# Editing a minibinder against a DUF7674 domain-containing protein from Chloroflexota

Target sequence: MSTWKRIAVQLFPEYSSGLDAFQKPHMNIYQVFFRFEEDIDKYIEANNQEILAKIFKFTEWCFEQRKSNRDIWNAAATAFLEHLADKDERAEIIPLWVKPDVFLDMKDEFKKRRERKGVGKFQILLKKYNQANSTNFQE

Starting binder sequence: GEELKWLLKNLSEELEDFIRKVKSMGIPYPEEDLDEIEKIAEEVPNSKNPEKYVKRLREIFAKHDDYFVRKIKRDAVEAIEKVEKEIKKEQ

Predicted complex (target, then binder):
């Protein structure tokens, strides 16, 4: 079992049952992040701090593996993180859960996706992010 | 009008996102279809006849319906639908 899969199985007993349980041999890292993207809205609505913290801890670890495992970095970026910018409700959690290193790397994609949803929406996100994280990121 | 121009620009960006994801995720997708989608993404923002492009995109996307393709084409398909609705309003 790969390192990322051992970590995901241990961290997420919430995903240990059913046809797409994380321990199943057919589950790859893209499918794990697709499931997080499918479920994130209900976790936000329920204010489930415990599972949100675990998802973002795992996401950050995957994102940091760019040099050693490009696939797990790419899955974190393209199957999950960029889609946080797709909805206002999701974007509100970015300042709370996305670390500055990750935000900076994702900034151009977040800008692109927020602006598709409305003029000035990236500026609103950026201001909230800088306030919450004591950063001074620019467009 | 202006709404259609905005929607065509968004469609182009969603098609480029689709191509990027197919390549970066290593999804086996017919190269001739990717080349045609890329050409449409380049041409559609300035098209005076976008109807032919959205029809062709629907034909291409209908060919492949596996789980990964379905997940990554969702935003492009939604962009196609918005363009189709706007074309009907202007007719």
């Amino acid at each position: 079992m790969s390192t990322w899969k051992r970590i995901a199985v241990q961290l997420f007993p919430e995903y240990s049952s059913g046809l797409d349980a994380f321990q199943k041999p057919h589950m790859n890292i893209y499918q794990v992040f697709f499931r997080f993207e499918e479920d994130i809205d209900k976790y936000i609505e329920a204010n489930n701090q415990e599972i949100l913290a675990k998802i973002f801890k795992f996401t950050e670890w995957c994102f940091e593996q760019r040099k050693s495992n490009r696939d797990i970095w790419n899955a974190a970026a393209t199957a999950f993180l960029e889609h946080l910018a797709d909805k206002d409700e999701r974007a509100e959690i970015i300042p709370l859960w996305v670390k500055p290193d990750v935000f900076l790397d994702m900034k151009d994609e977040f800008k692109k996706r927020r602006e598709r949803k409305g003029v000035g929406k990236f500026q609103i996100l950026l201001k909230k992010y800088n306030q919450a994280n004591s950063t001074n990121f620019q467009e | 009008g202006e709404e259609l121009k905005w929607l065509l620009k968004n469609l182009s960006e969603e098609l480029e996102d689709f191509i990027r994801k197919v390549k970066s995720m290593g999804i086996p997708y017919p190269e001739e279809d990717l080349d045609e989608i890329e050409k449409i993404a380049e041409e559609v923002p300035n098209s005076k006849n976008p109807e032919k492009y959205v029809k062709r995109l629907r034909e291409i996307f209908a060919k492949h319906d596996d789980y990964f393709v379905r997940k990554i084409k969702r935003d492009a398909v939604e962009a196609i639908e918005k363009v189709e609705k706007e074309i009907k309003k202007e007719q």

All structures and outcomes here are computed predictions, and none has been measured in a laboratory.

## Mutant 1

Phe68Met + Lys71Met, both in the binder's fourth helix, is expected to enhance affinity greatly. Met68 keeps the phenylalanine's packing against target Tyr30 and Phe34 but leaves Gln31. Met71 gives up the lysine's salt bridges to target Glu37 and Glu38 and rests against Phe34 and Glu38. Flexible, nonpolar side chains may suit this aromatic patch. Both edits are carried forward.

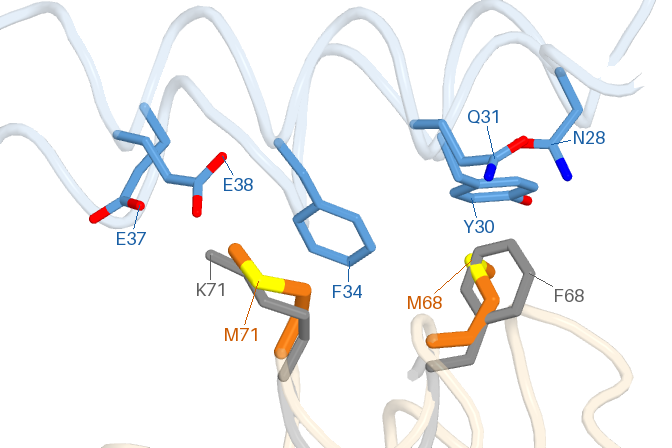
Phe68Met + Lys71Met near target Tyr30, Phe34, Glu37 and Glu38, with old side chains gray, new ones orange and target residues blue. Throughout, dashed lines are the polar contacts of just the one model drawn; only those that persist from model to model count as bonds in the text.

## Mutant 2

Asp17Thr + Met68Trp + Met71Ile comes out far behind the best design so far in the prediction. No reliable pose emerges, so the new contacts are unknown. Threonine cannot reproduce the salt bridges from Asp17, in the first helix, to target Lys112, Arg113 and Arg116. Bulky tryptophan and branched isoleucine may also fit poorly against target Phe34.

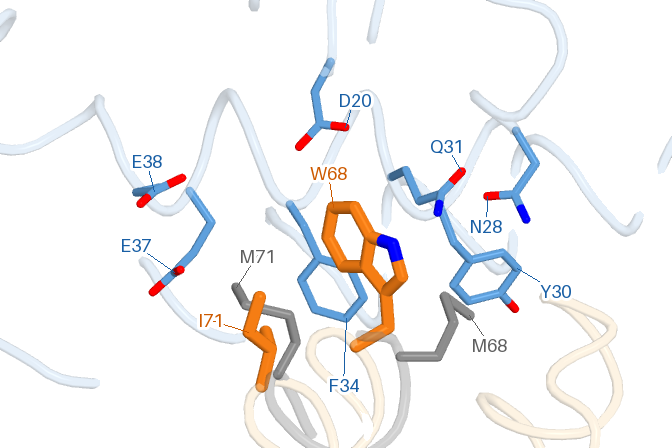
Met68Trp + Met71Ile near target Tyr30, Gln31, Phe34 and Glu38.

## Mutant 3

With Lys21Leu + Met25Phe, the modelled interaction gets much weaker, and the binder's placement is uncertain. Leucine cannot make the lysine's polar bonds to target Thr78, Glu82 and His83. A rigid ring may also be awkward where Met25 lay against target Tyr30 and Phe34.

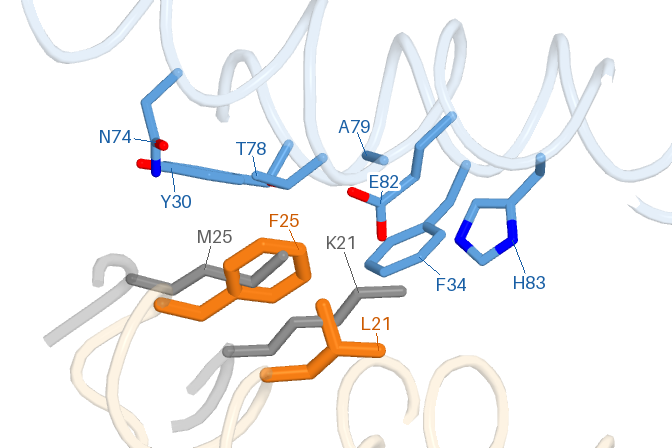
Lys21Leu + Met25Phe near target Tyr30, Phe34, Thr78, Glu82 and His83.

## Mutant 4

Glu13Gly + Glu14Arg + Tyr67Ile is computed to be unfavorable. Both glutamates lose their salt bridges to target Arg116, although Gly13 hydrogen-bonds to it through the backbone. Arg14 brings a positive charge close to target Lys117. In the fourth helix, Ile67 only grazes target Gln31, whereas the tyrosine covered both Gln31 and Phe34.

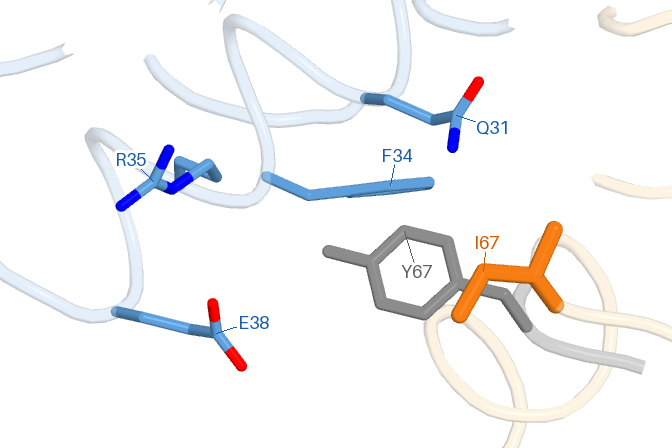
Tyr67Ile near target Gln31, Phe34, Arg35 and Glu38.

## Mutant 5

Trp6Phe + Glu13Gly is predicted to be advantageous. Phe6 settles against target Arg116, which the tryptophan hardly reached, and Gly13 again trades a salt bridge for a backbone hydrogen bond. Binder Asn10 now bonds to the backbone of Arg116, while binder Glu14 packs against that residue and pairs with target Arg113. Smaller side chains may let the first helix fit more closely here. Both edits are kept, and the result suggests that mutant 4 suffered from its other changes.

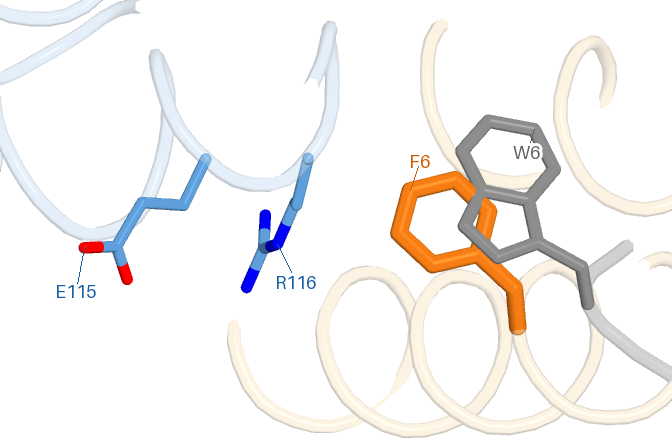
Trp6Phe near target Glu115 and Arg116.

## Mutant 6

Glu31Lys + Val54Ala + Asp75Asn comes out ahead in the prediction. Binder positions 31 and 54, in the second and third helices, make no lasting target contact before or after. Asp75, in the fourth, paired with target Arg113 but sat close to the negative Asp86. Asparagine drops that salt bridge and hydrogen-bonds to Asp86. Relief of repulsion is a plausible explanation, though the other edits may act indirectly. All three enter the best design so far.

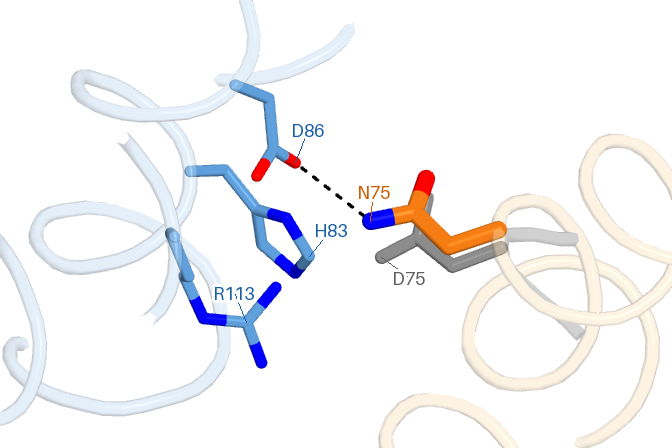
Asp75Asn near target His83, Asp86 and Arg113.

## Mutant 7

Asp17Ser + Arg74Glu is expected to reduce affinity sharply, and it yields no dependable pose. Serine removes the charge that engaged target Lys112, Arg113 and Arg116. Glutamate puts an acid where Arg74 formed a salt bridge with target Glu37. Either change could undo the charge matching between the proteins.

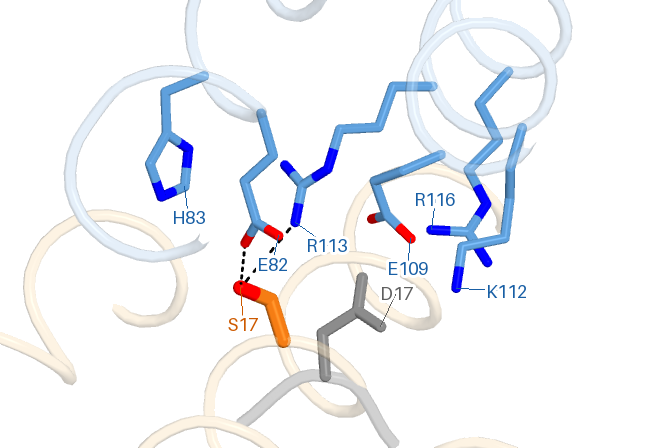
Asp17Ser near target Glu109, Lys112, Arg113 and Arg116.

## Mutant 8

Glu14Gln + Asp17Ser is predicted to be very damaging. Gln14 merely brushes target Arg113 and Arg116, losing the glutamate's packing and salt bridge with the latter. Ser17 offers a hydrogen bond to Arg113 in place of the aspartate's salt bridges, and binder Asn10 loses its bond to Arg116. Neutral polar groups seem poor substitutes for acids beside this positive cluster.

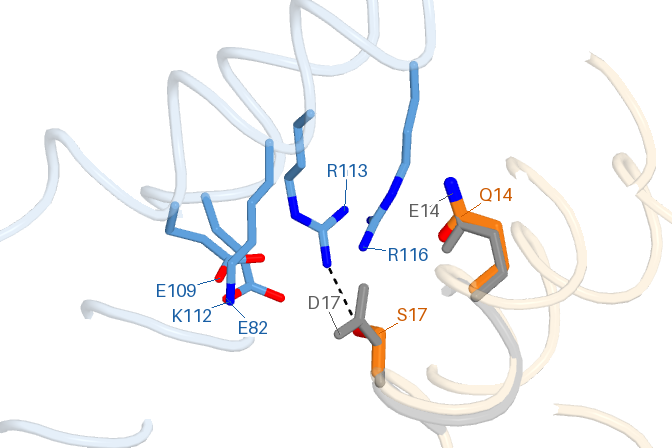
Glu14Gln + Asp17Ser near target Lys112, Arg113 and Arg116.

## Mutant 9

The modelled interaction gets far weaker with Asp17Gln + Tyr67Trp + Met71Tyr. Gln17 hydrogen-bonds to target Glu82 and Glu109 instead of pairing with the basic residues. Trp67 still covers target Gln31 and Phe34 but lacks the tyrosine's hydrogen bond to Glu38, while Tyr71 touches the same residues as the methionine did. The lost charge is a likely contributor, as binder Asn10 and Glu14 also lose contacts with target Arg116.

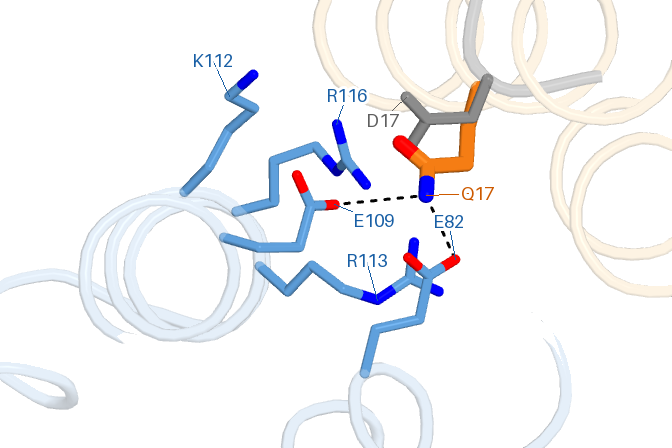
Asp17Gln near target Glu82, Glu109, Lys112, Arg113 and Arg116.

## Mutant 10

Arg20Lys + Lys21Asn leaves predicted affinity about the same. Lys20 has no stable contact, whereas the arginine paired with target Glu82 and Glu109. Asn21 loses the lysine's bonds to target Thr78, Glu82 and His83. Both original residues also lay near the positive target Arg113, so repulsion may have offset their attractions. The best design so far stays unchanged.

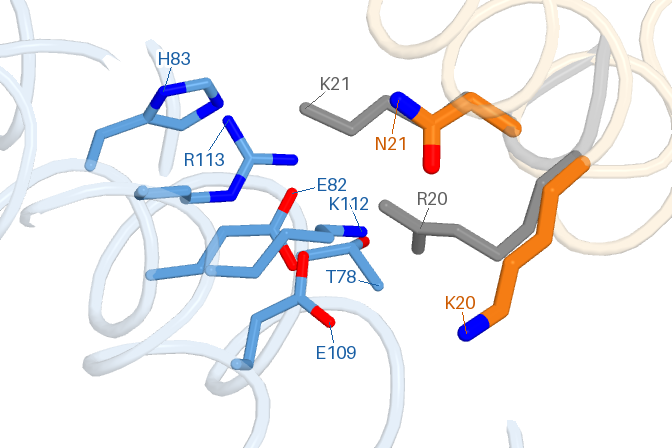
Arg20Lys + Lys21Asn near target Thr78, Glu82, His83, Glu109 and Arg113.

## Mutant 11

Glu14Met + Met25Phe is computed to be strongly unfavorable. Met14 still lies against target Arg116 but cannot form a salt bridge, and binder Phe6 and Asn10 both let go of that arginine. Phe25 meets target Tyr30, Phe34 and Thr78 just as the methionine did, so its contacts do not explain the decline.

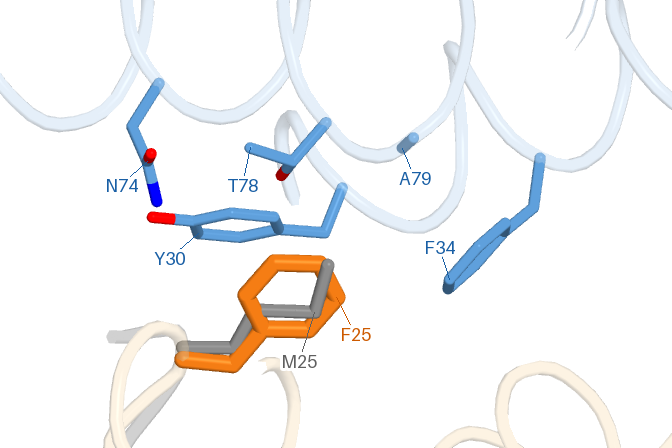
Met25Phe near target Tyr30, Phe34 and Thr78.

## Mutant 12

Glu14Pro + Asp17Leu + Met25Asn falls far behind in the prediction. The binder adopts a different pose, with Pro14 against target Tyr30, Leu17 against Tyr30, Phe34 and Ala79, and Asn25 without a steady partner. Removing both acids probably releases the first helix from the target's basic cluster, and proline may also distort it.

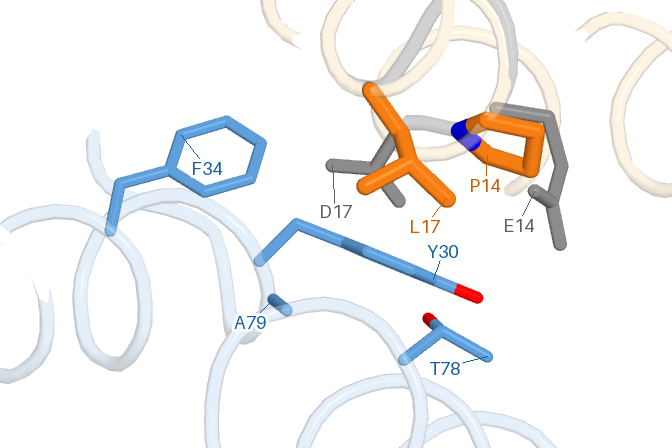
Glu14Pro + Asp17Leu near target Tyr30, Phe34 and Ala79, with the old binder laid onto the new pose.

## Mutant 13

Arg20Gln + Glu78Gln is predicted to be tolerated, with no clear gain, and is not kept. Gln20 gives up the salt bridges to target Glu82 and Glu109, along with the repulsion from Lys112 and Arg113. Binder position 78 only skims target Lys117 in either form. As in mutant 10, Arg20 looks dispensable.

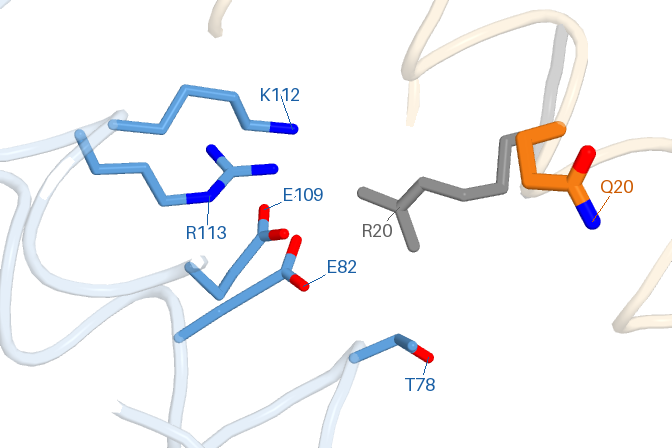
Arg20Gln near target Glu82, Glu109, Lys112 and Arg113.

## Mutant 14

Arg20Tyr + Lys21Gln + Lys82Arg is expected to reduce affinity. Tyr20 trades salt bridges for glancing contact with target Asn74 and Thr78. Gln21 hydrogen-bonds to target Thr78 and Glu82 but leaves His83, and binder Arg82 remains a positive charge near target Lys117. Mutant 10 tolerated losing the bonds at positions 20 and 21, so the cause is unclear, though the bulky ring is a candidate.

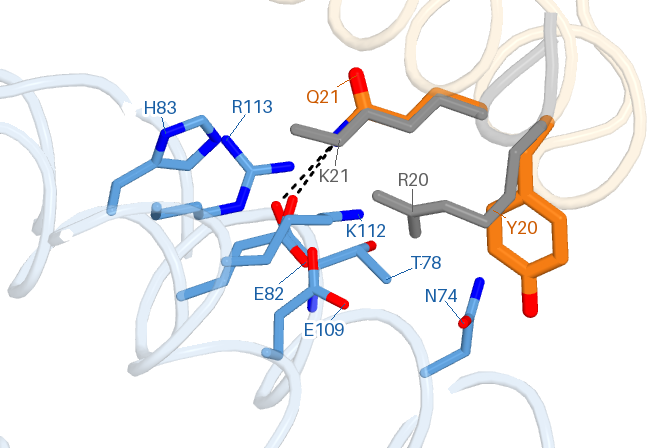
Arg20Tyr + Lys21Gln near target Asn74, Thr78, Glu82 and His83.

## Mutant 15

Arg20Gln + Met68Gly is computed to be roughly neutral and is not adopted. Gln20 again has no regular partner. Gly68 loses the methionine's packing on target Tyr30 and retains only a light touch on Phe34. That packing therefore seems optional, which hints that mutant 1 gained from Met71 or from removing the Phe68 ring.

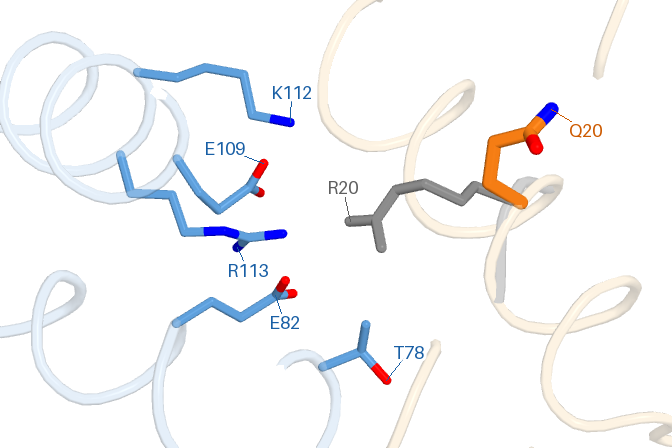
Arg20Gln near target Thr78, Glu82, Glu109 and Arg113.

## Mutant 16

With Asn10Lys + Gly13Asp, the modelled interaction gets much weaker. Lys10 abandons the asparagine's packing and hydrogen bond with target Arg116 and places its charge near Lys117. Asp13 gains packing and a salt bridge with Arg116, but the glycine's backbone bond and the binder's Phe6 contact disappear. An added salt bridge apparently cannot make up for these losses.

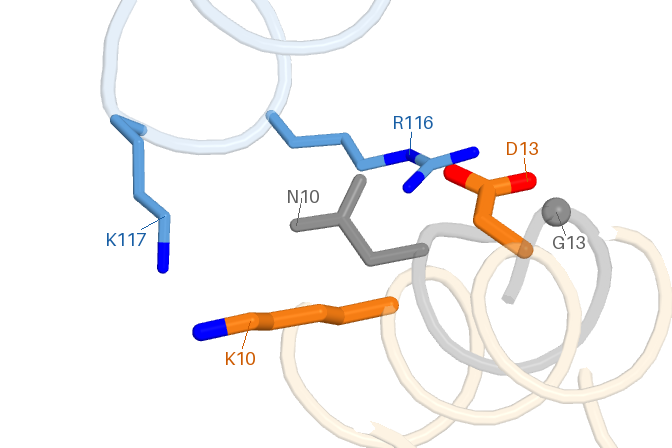
Asn10Lys + Gly13Asp near target Arg116 and Lys117.

## Mutant 17

Tyr67Leu + Asn75Gln is predicted to be damaging. Leu67 still meets target Gln31 but loses the tyrosine's contact with Phe34 and its hydrogen bond to Glu38. The longer Gln75 lies against target His83 instead of bonding to Asp86. Both edits remove a hydrogen bond, and either could account for the drop.

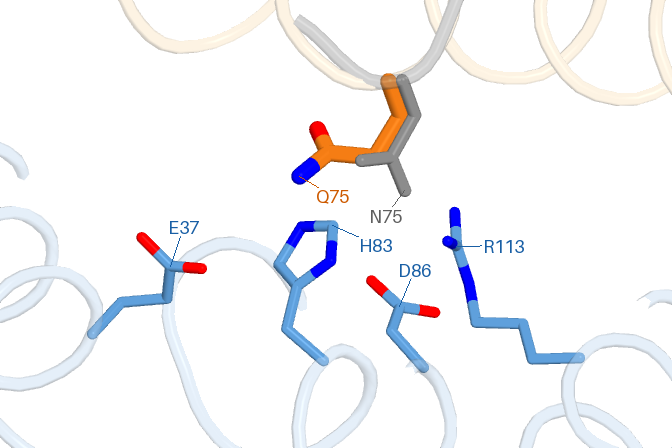
Asn75Gln near target His83, Asp86 and Arg113.

## Mutant 18

Gly13Pro + Arg20Trp + Met25Phe is computed to be highly unfavorable. Pro13 presses against target Arg116 without the glycine's backbone hydrogen bond, and binder Phe6 loses its contact there. Trp20 exchanges salt bridges for packing on target Thr78, while Phe25 keeps the methionine's partners. Proline may disturb the helix, and the two rings may crowd the area around Thr78.

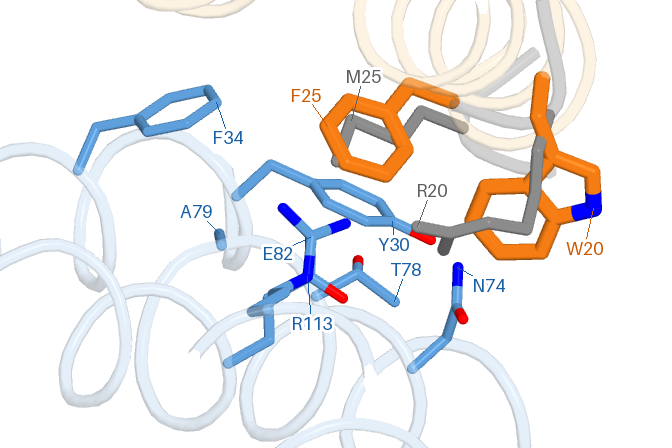
Arg20Trp + Met25Phe near target Tyr30, Phe34, Thr78 and Glu82.

## Mutant 19

Glu14Gln + Lys21Phe + Ser24Lys is expected to reduce affinity greatly, and no trustworthy pose is found. Gln14 lacks the charge that paired with target Arg116. Phe21 brings a nonpolar ring to a spot beside target Glu82 and His83, and a long lysine replaces the serine that bonded to target Asn74. Their separate effects cannot be told apart.

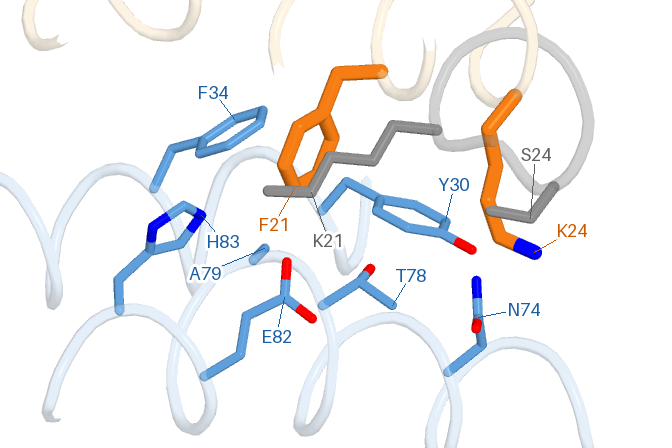
Lys21Phe + Ser24Lys near target Asn74, Thr78, Glu82 and His83.

## The final design and what this target wants

The best design overall is mutant 6, which carries Trp6Phe + Glu13Gly + Glu31Lys + Val54Ala + Phe68Met + Lys71Met + Asp75Asn. It comes out far ahead of the starting binder in the prediction, with a confidently modelled interface.

Final binder sequence: GEELKFLLKNLSGELEDFIRKVKSMGIPYPKEDLDEIEKIAEEVPNSKNPEKYAKRLREIFAKHDDYMVRMIKRNAVEAIEKVEKEIKKEQ

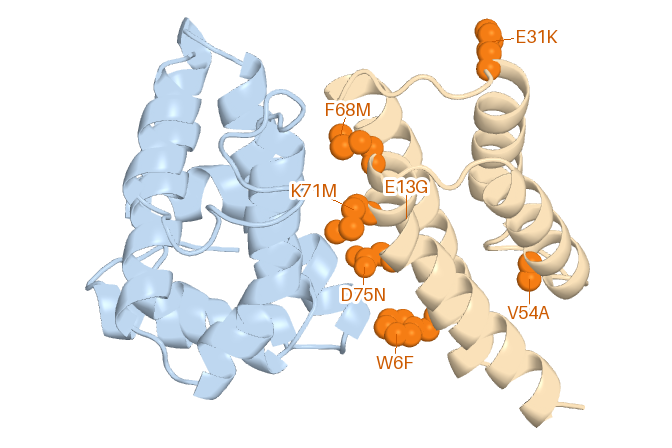
The whole final complex, with the target pale blue, the binder pale orange and side chains that differ from the start shown as orange spheres.

On the binder's first helix, the predictions favor acids at positions 14 and 17, facing the target's basic cluster of Lys112, Arg113 and Arg116. Every mutant that replaced either acid fell behind, although always with other edits present. Binder Phe6, Asn10 and Gly13 complete the fit around Arg116 with a modest ring, a neutral hydrogen-bonding group and a minimal residue.

Around target Tyr30 and Phe34, the predictions favor flexible, nonpolar methionines at binder positions 25 and 71, and a tyrosine at 67 that can both pack and bond to target Glu38. A neutral asparagine at 75 suits target Asp86, and Arg74 supplies a positive partner for target Glu37. Binder positions 20, 21 and 68 appear more forgiving and accept some smaller side chains.

The predictions argue against positive charges at binder positions 10 and 14, prolines in the first helix, aromatic rings at 20, 21 or 25, and shorter aliphatic residues at 67. Each of these was tried only in combination, so the recurring patterns deserve more weight than any single mutant.